Shaping a minibinder against ferritin

A lone tryptophan stands out among the glutamines, charged side chains and oily patches that make up this largely helical site. The target is ferritin, an iron-storage protein, from Schleiferiaceae, and the binder is an 86-residue miniprotein. Every structure and effect described here is computed, not measured.

Target sequence: MIVESLEKLFNQQITVENAASTDYLKLAVWCASNGFDGASKFFFKQSDEERGHMLKLVHYLLEREGKVVIEPSKNQEQKIEGIFDVLQAFYHNELNVTKSVNALVSAATAAGDYGALQFLQWYVQEQHEEETQARSLIEKANLIGREGPYKYLIDQMLADAAAE

Starting binder: QFSPAERRRIDLLREALRAWQGSDRVDRRYRRALRRSRRRNRENGTSDADARRDERRLRRRYLRKSRRYRRKMLRLLARANALPDQ

Predicted structure:
């Protein structure tokens, strides 16, 4: 049975992952509306993956006989004027999710909840991969630059990433 | 919409980006292989010296693959930069 303080933080993480799913859906919609079909596919896929991350937490908390609280996501508005803003928003969002995961890991450690620590290792590794991907996409976009057919090249890069 | 020269430059840049993505994929596979190696060596009671030898062997193999992708990327970028703007 999971302690109340840890249960609360698991529910906060559920809200964080749901918010990330919504944020990536917003990026997907912006991309589609602005002619970035490849990027749109990437962020639709990313949105679905974050919903999966949320559901994985929900199932775990139920297995631990914890109470699940489903709250509306509270998302800060992101100013998106171009594809580079989209990539920065992706990276910023992943950094914030990592901070939240690390706080949950710290709480599980303080509670001596080894089952929760083992469960959370999936999220620790997942965030490493997400941060690495987000940072790498920015680095590649910077190599492409903001001149010439950069919109086409960045969009194709994201289409290729979506297909992996 | 793109001139033949611009089309060639775009194609080269796309291939360079795919090579870079290949390098990233190799690095991800390396991280996974390293985790598996460490788990097996812990379970088998492998000495620290033998475990470090295993890890060096893995690193050399994956670094060779990653370097191959990065060299391809750099060659493609150099070719794209050498094309005329017309």

Each variant is compared with the parent, meaning the best design so far.

Problem. Is Leu13Val, in the binder's first helix, predicted to strengthen its hold on the target?

Solution. Yes, predicted binding strengthens. The starting design has no reliable placement on ferritin, whereas the variant settles with Val13 against target Leu153. Valine is shorter and branches nearer the backbone, which may suit a close fit against that leucine, though there is no earlier pose to compare. Val13 carries forward.

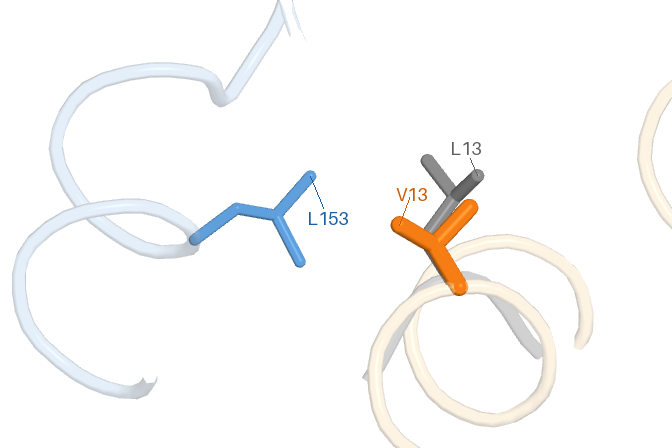
Leu13Val beside target Leu153, with the old side chain gray, the new one orange and target residues blue. Here and below, any dashes link polar atoms that lie close in one sampled model; the description keeps to bonds found in a majority of the models.

Problem. With Leu17Ala/Arg18His/Arg25Lys in the first helix, would you expect a stronger or weaker binder?

Solution. Much weaker, by prediction. In the parent, Leu17 rests on target Lys140 and Ile144, while Arg18 and Arg25 form salt bridges with target Asp160 and Glu164. The variant cannot be placed with confidence. Alanine offers less hydrophobic surface, histidine is mostly uncharged and lysine has less reach than arginine, so any of them could contribute. The parent stays.

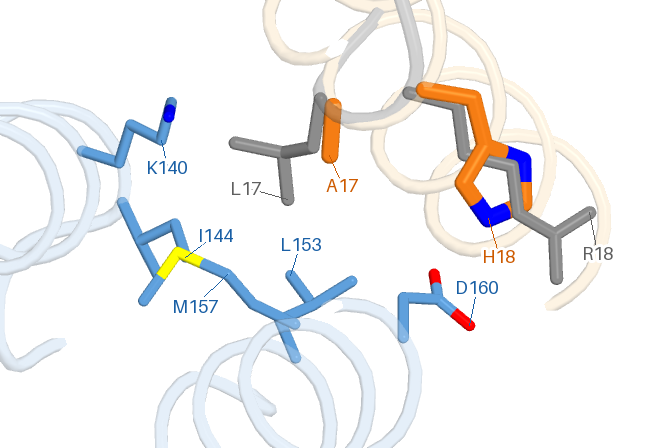
Leu17Ala and Arg18His, with the variant laid onto the parent's pose, near target Lys140, Ile144, Leu153, Met157 and Asp160.

Problem. True or false: in the model, Arg35Phe in the first helix favors binding.

Solution. True, predicted binding improves. Arg35 lies against target Gln125 without a salt bridge, and Phe35 covers both Gln125 and Gln121. A flat ring plausibly suits these uncharged side chains better than a flexible cation does. Elsewhere, binder Arg14 gains a hydrogen bond to target Tyr152, and Arg18 presses against target Asp160. Phe35 is kept.

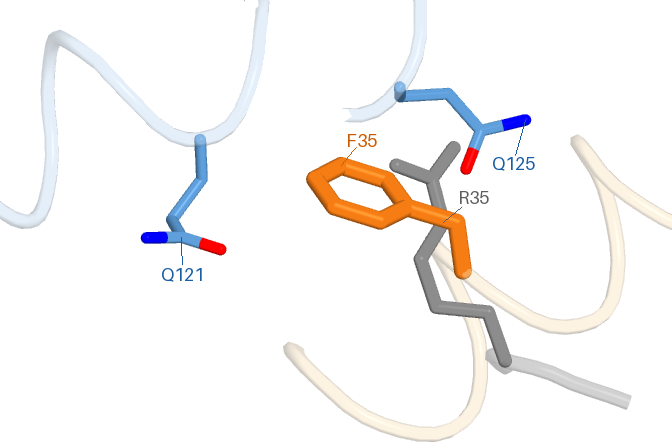
Arg35Phe with target Gln121 and Gln125.

Problem. What does Arg18Asn, in the first helix, do to predicted binding?

Solution. It weakens it. Arg18 both leans on target Asp160 and pairs with its charge, while the short, neutral Asn18 only grazes it. Binder Arg14 also loses its hydrogen bond and packing with target Gln156. Length and positive charge appear useful at position 18 in this parent, so arginine remains.

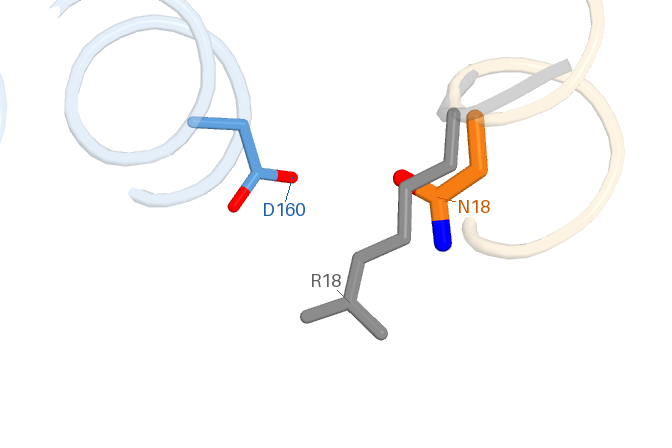
Arg18Asn with target Asp160.

Problem. Is the Arg25Gln variant, altered in the first helix, predicted to be the better binder?

Solution. No, it is predicted worse. Gln25 still touches target Glu164, but a neutral hydrogen bond takes the place of a salt bridge. Binder Gln21 shifts from the backbone of target Met157 to Asp160 and Glu164, and binder Arg31 loses its salt bridge with target Glu129. The new polar contacts apparently do not repay the lost charge pairing. Arg25 stays.

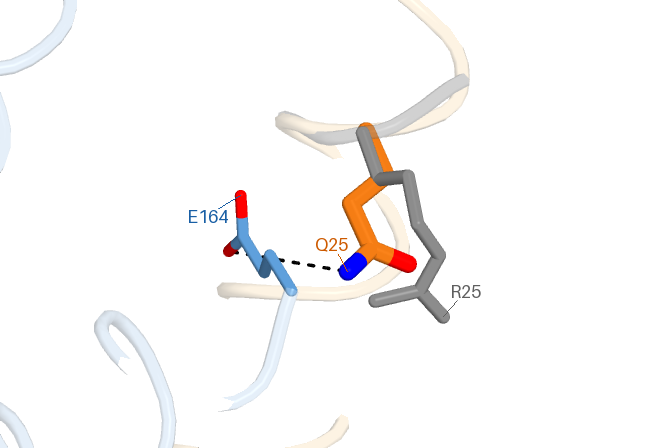
Arg25Gln with target Glu164.

Problem. Does Arg9Gln/Gln21Asn/Met73Lys, spanning both binder helices, tighten the modelled grip?

Solution. Yes, it strengthens predicted binding. Arg9 has no lasting contact, but Gln9 lies against target Pro149. Position 21 trades a hydrogen bond to the backbone of target Met157 for one to Lys140. Position 73, in the second helix, makes no consistent contact either way.

Binder Phe2 and Ile10 also gain packing on target Tyr152 and Leu153 respectively, while Arg14 lets go of Tyr152 and Gln156. A snugger fit on this hydrophobic patch may explain the gain, but no replacement can be credited alone. All three carry forward.

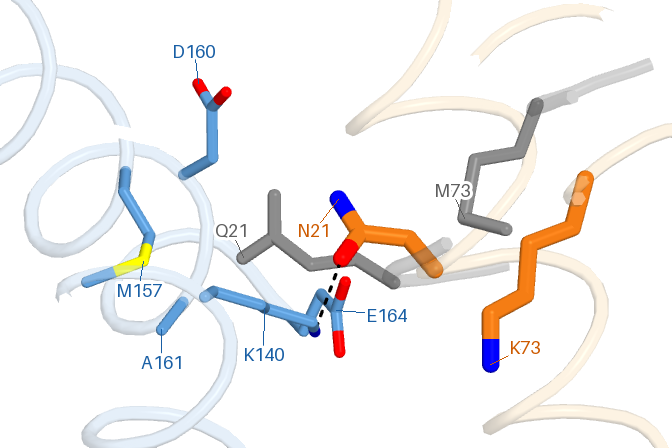
Gln21Asn and Met73Lys, shown with target Lys140, Met157, Asp160, Ala161 and Glu164.

Problem. If Asp11Arg is made in the first helix, is the computed binding stronger or weaker?

Solution. Stronger. Neither side chain keeps contact with ferritin, so direct contacts do not explain the result. Nearby Arg14 recovers its hydrogen bond and packing with target Gln156. The charge reversal may reposition that neighbor or suit the target's acidic surface at a distance. Arg11 joins the parent.

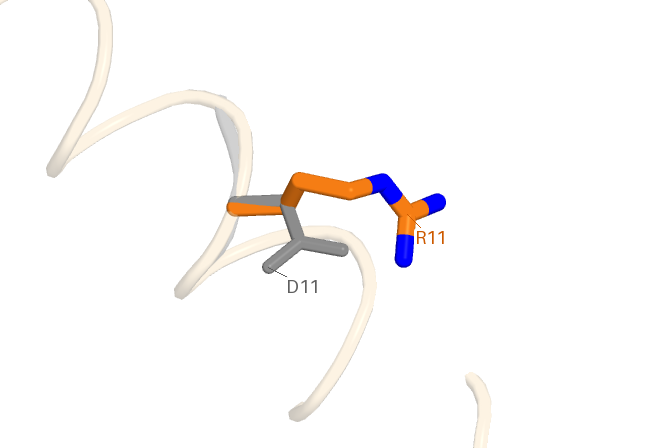
Asp11Arg, with no target residue close enough to be drawn.

Problem. True or false: Asn21Tyr/Asp24Thr/Asn81Thr, spread over both helices, should favor binding in the model.

Solution. False; it is predicted to disfavor binding strongly. In the parent, Asn21 hydrogen-bonds to target Lys140, and Asp24 forms a salt bridge with that lysine and a hydrogen bond with target Ser136. Asn81 merely brushes target Leu143. The variant has no dependable pose. Removing a negative charge and adding a bulky ring probably disrupts the polar network around Lys140, although the effects cannot be separated. None is kept.

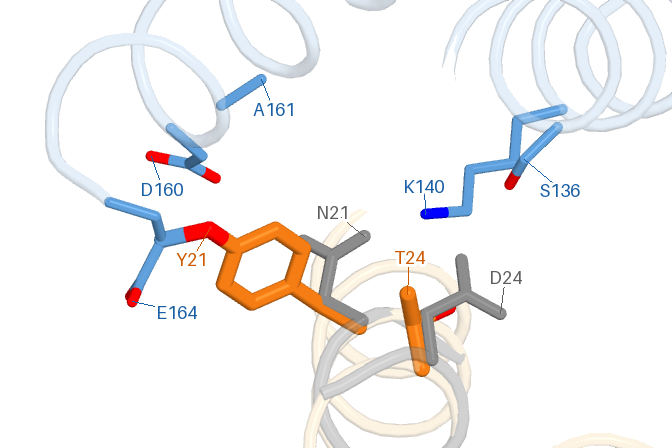
Asn21Tyr and Asp24Thr, shown with target Ser136, Lys140, Asp160, Ala161 and Glu164.

Problem. How does predicted binding respond to Phe2Tyr, in the binder's opening loop?

Solution. It weakens. Phe2 nestles against target Pro149 and Tyr152, whereas Tyr2 retains only the proline. The added hydroxyl may be awkward to accommodate, shifting the ring away from the target's tyrosine. Phe2 stays.

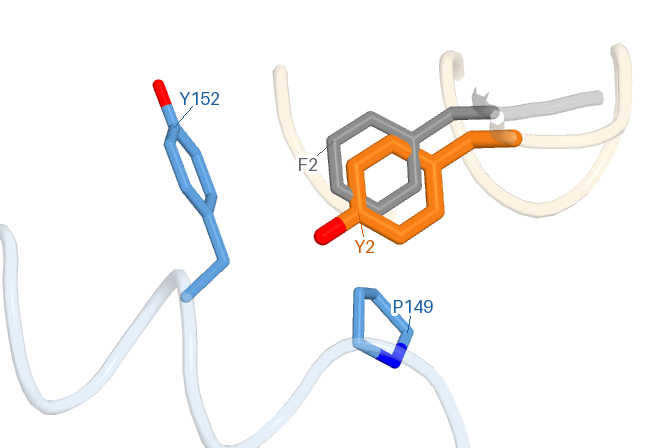
Phe2Tyr with target Pro149 and Tyr152.

Problem. Is Trp20Gln, in the first helix, predicted to give the better binder?

Solution. No, it is predicted far worse. Trp20 spreads across target Glu139, Lys140 and Leu143, and with glutamine the binder loses its well-defined position. Charged residues have hydrocarbon stems, which together with the leucine offer a platform for a broad ring. A slim, polar glutamine presumably covers too little of it. Trp20 remains.

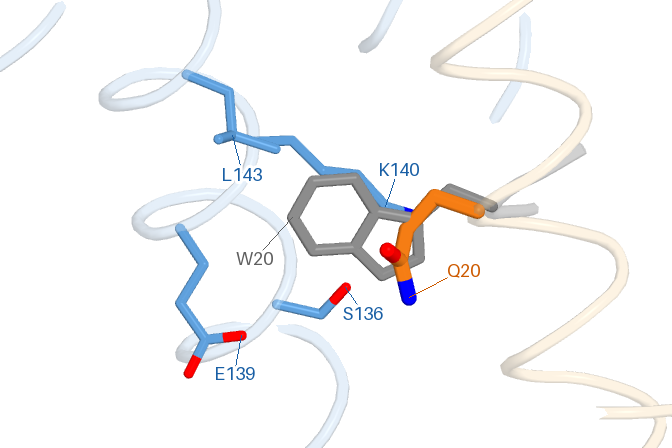
Trp20Gln with target Ser136, Glu139, Lys140 and Leu143.

Problem. Does Arg28Leu, in the first helix, strengthen the predicted hold?

Solution. No, predicted binding stays roughly where it was. The salt bridge from Arg28 to target Glu164 goes, and Leu28 rests on target Glu129 instead. Binder Arg32 takes over the pairing with Glu129 from Arg31, which now hydrogen-bonds to target His128. This exchange among neighboring arginines may offset the loss. With no clear gain, the parent stands.

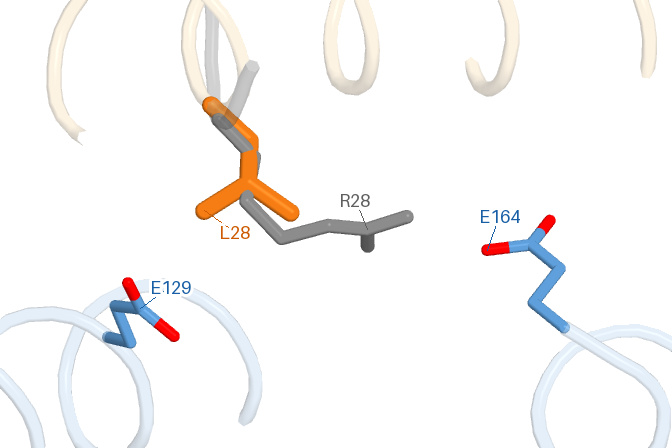
Arg28Leu with target Glu129 and Glu164.

Problem. Would you expect Arg14His/Asp24Tyr/Arg31Asn, all in the first helix, to make a stronger or weaker binder?

Solution. Far weaker, according to the prediction. The parent's Arg14 lies along target Leu153 and Gln156, hydrogen-bonding to the latter. Asp24 engages target Ser136 and Lys140, and Arg31 pairs with target Glu129. The variant finds no convincing placement. Stripping charges along the helix probably removes too much support at once, but each replacement's share is unknown. The parent is retained.

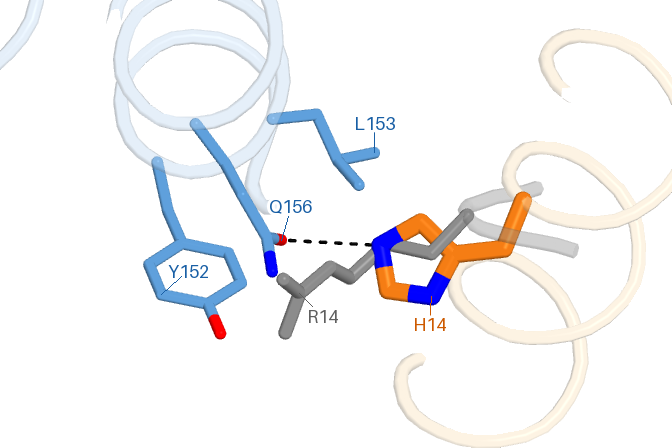
Arg14His with target Tyr152, Leu153 and Gln156.

Problem. True or false: Gln9Arg/Val13Tyr/Arg31Gln, again in the first helix, is predicted to favor binding.

Solution. False; predicted binding falls sharply. Position 9 goes from light contact with target Pro149 to light contact with Tyr150. Tyr13 also lies on target Tyr150, leaving the Leu153 contact that valine makes. Gln31 only skims target Gln125 and His128, and the Glu129 salt bridge passes to binder Arg32.

Binder Phe2 and Ile10 come away from target Tyr152, and Arg14 stops packing on Gln156. Larger side chains may be levering this end of the helix off its patch, though no single cause is isolated. The variant is dropped.

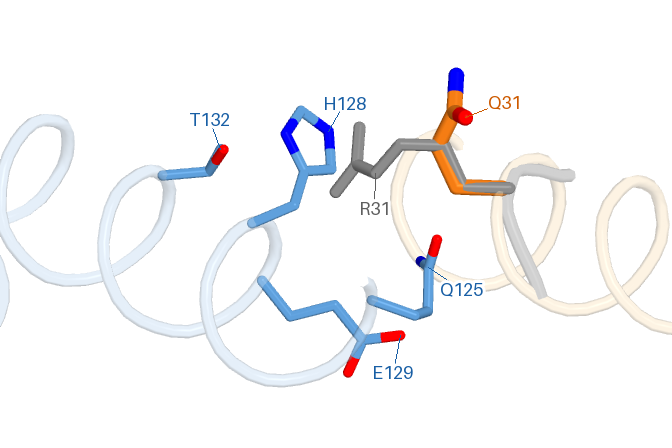
Arg31Gln with target Gln125, His128, Glu129 and Thr132.

Problem. What effect does Trp20Phe, in the first helix, have on modelled binding?

Solution. It weakens predicted binding greatly. Phe20 still meets target Lys140 and Leu143 but no longer reaches Glu139. Binder Arg14 loses its packing on target Gln156, and Arg31 turns to target His128 as Arg32 takes up Glu129. Since glutamine also fares badly here, the full breadth of tryptophan seems to matter, and an aromatic ring alone appears insufficient. Trp20 stays.

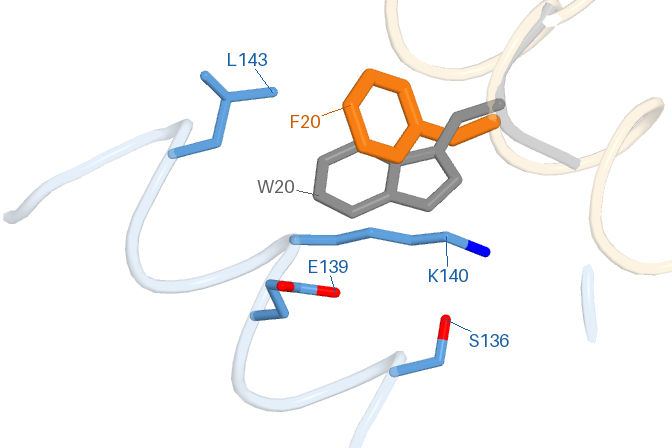
Trp20Phe with target Ser136, Glu139, Lys140 and Leu143.

Problem. Is Leu74Ala/Leu77Val/Leu83Val, in the second helix and the loop after it, predicted to be the better binder?

Solution. Yes, it is predicted better. Val77 rests on target Leu143 just as Leu77 does, and positions 74 and 83 have no persistent target contact before or after. Binder Arg14 loses its contacts with target Gln156, and binder Asp85 approaches the like-charged target Glu147. These contacts do not explain the improvement. All three replacements are kept.

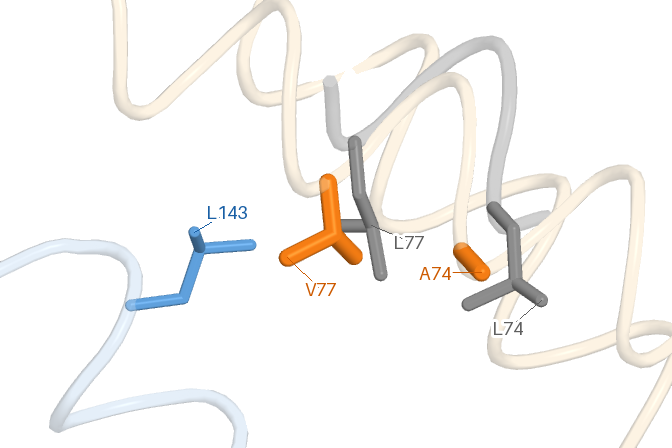
Leu77Val and Leu74Ala, shown with target Leu143.

This variant is the overall best, with a confidently modelled interface and far stronger predicted binding than the start. It carries Arg9Gln/Asp11Arg/Leu13Val/Gln21Asn/Arg35Phe/Met73Lys/Leu74Ala/Leu77Val/Leu83Val.

Final binder: QFSPAERRQIRLVREALRAWNGSDRVDRRYRRALFRSRRRNRENGTSDADARRDERRLRRRYLRKSRRYRRKKARLVARANAVPDQ

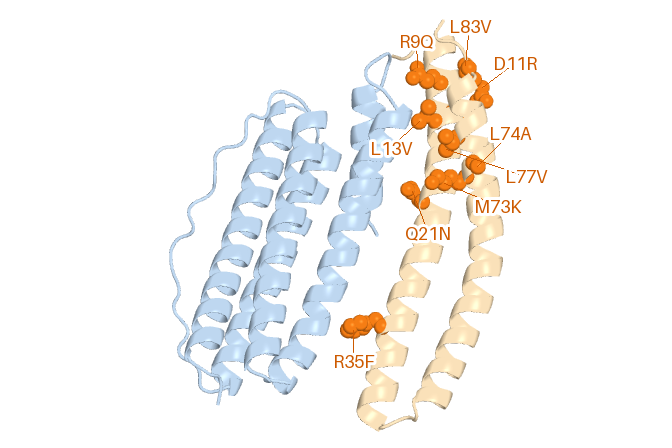
The whole final complex, with the target pale blue, the binder pale orange and side chains that differ from the start as orange spheres.

The predictions favor a long first helix that matches the target's changing chemistry. At one end, the target's Pro149, Tyr152 and Leu153 suit close hydrophobic packing from binder Phe2, Ile10 and a compact Val13. In the middle, binder Trp20 covers target Glu139, Lys140 and Leu143, with Leu17 and Val77 packing nearby. Short polar side chains, Asn21 and Asp24, engage target Lys140, although their support comes only from combined replacements.

Farther along, the predictions favor arginine at binder position 25 facing target Glu164, an arginine at 31 or 32 for target Glu129, and phenylalanine at 35 over target Gln121 and Gln125. Arginine is also preferred at 11 and 18, though neither holds a steady contact in the final model, while position 28 tolerates leucine. Above all, the predictions argue against shrinking Trp20, and they also discourage adding a hydroxyl to Phe2, neutralizing Arg18 or Arg25, and changing several polar contacts at once.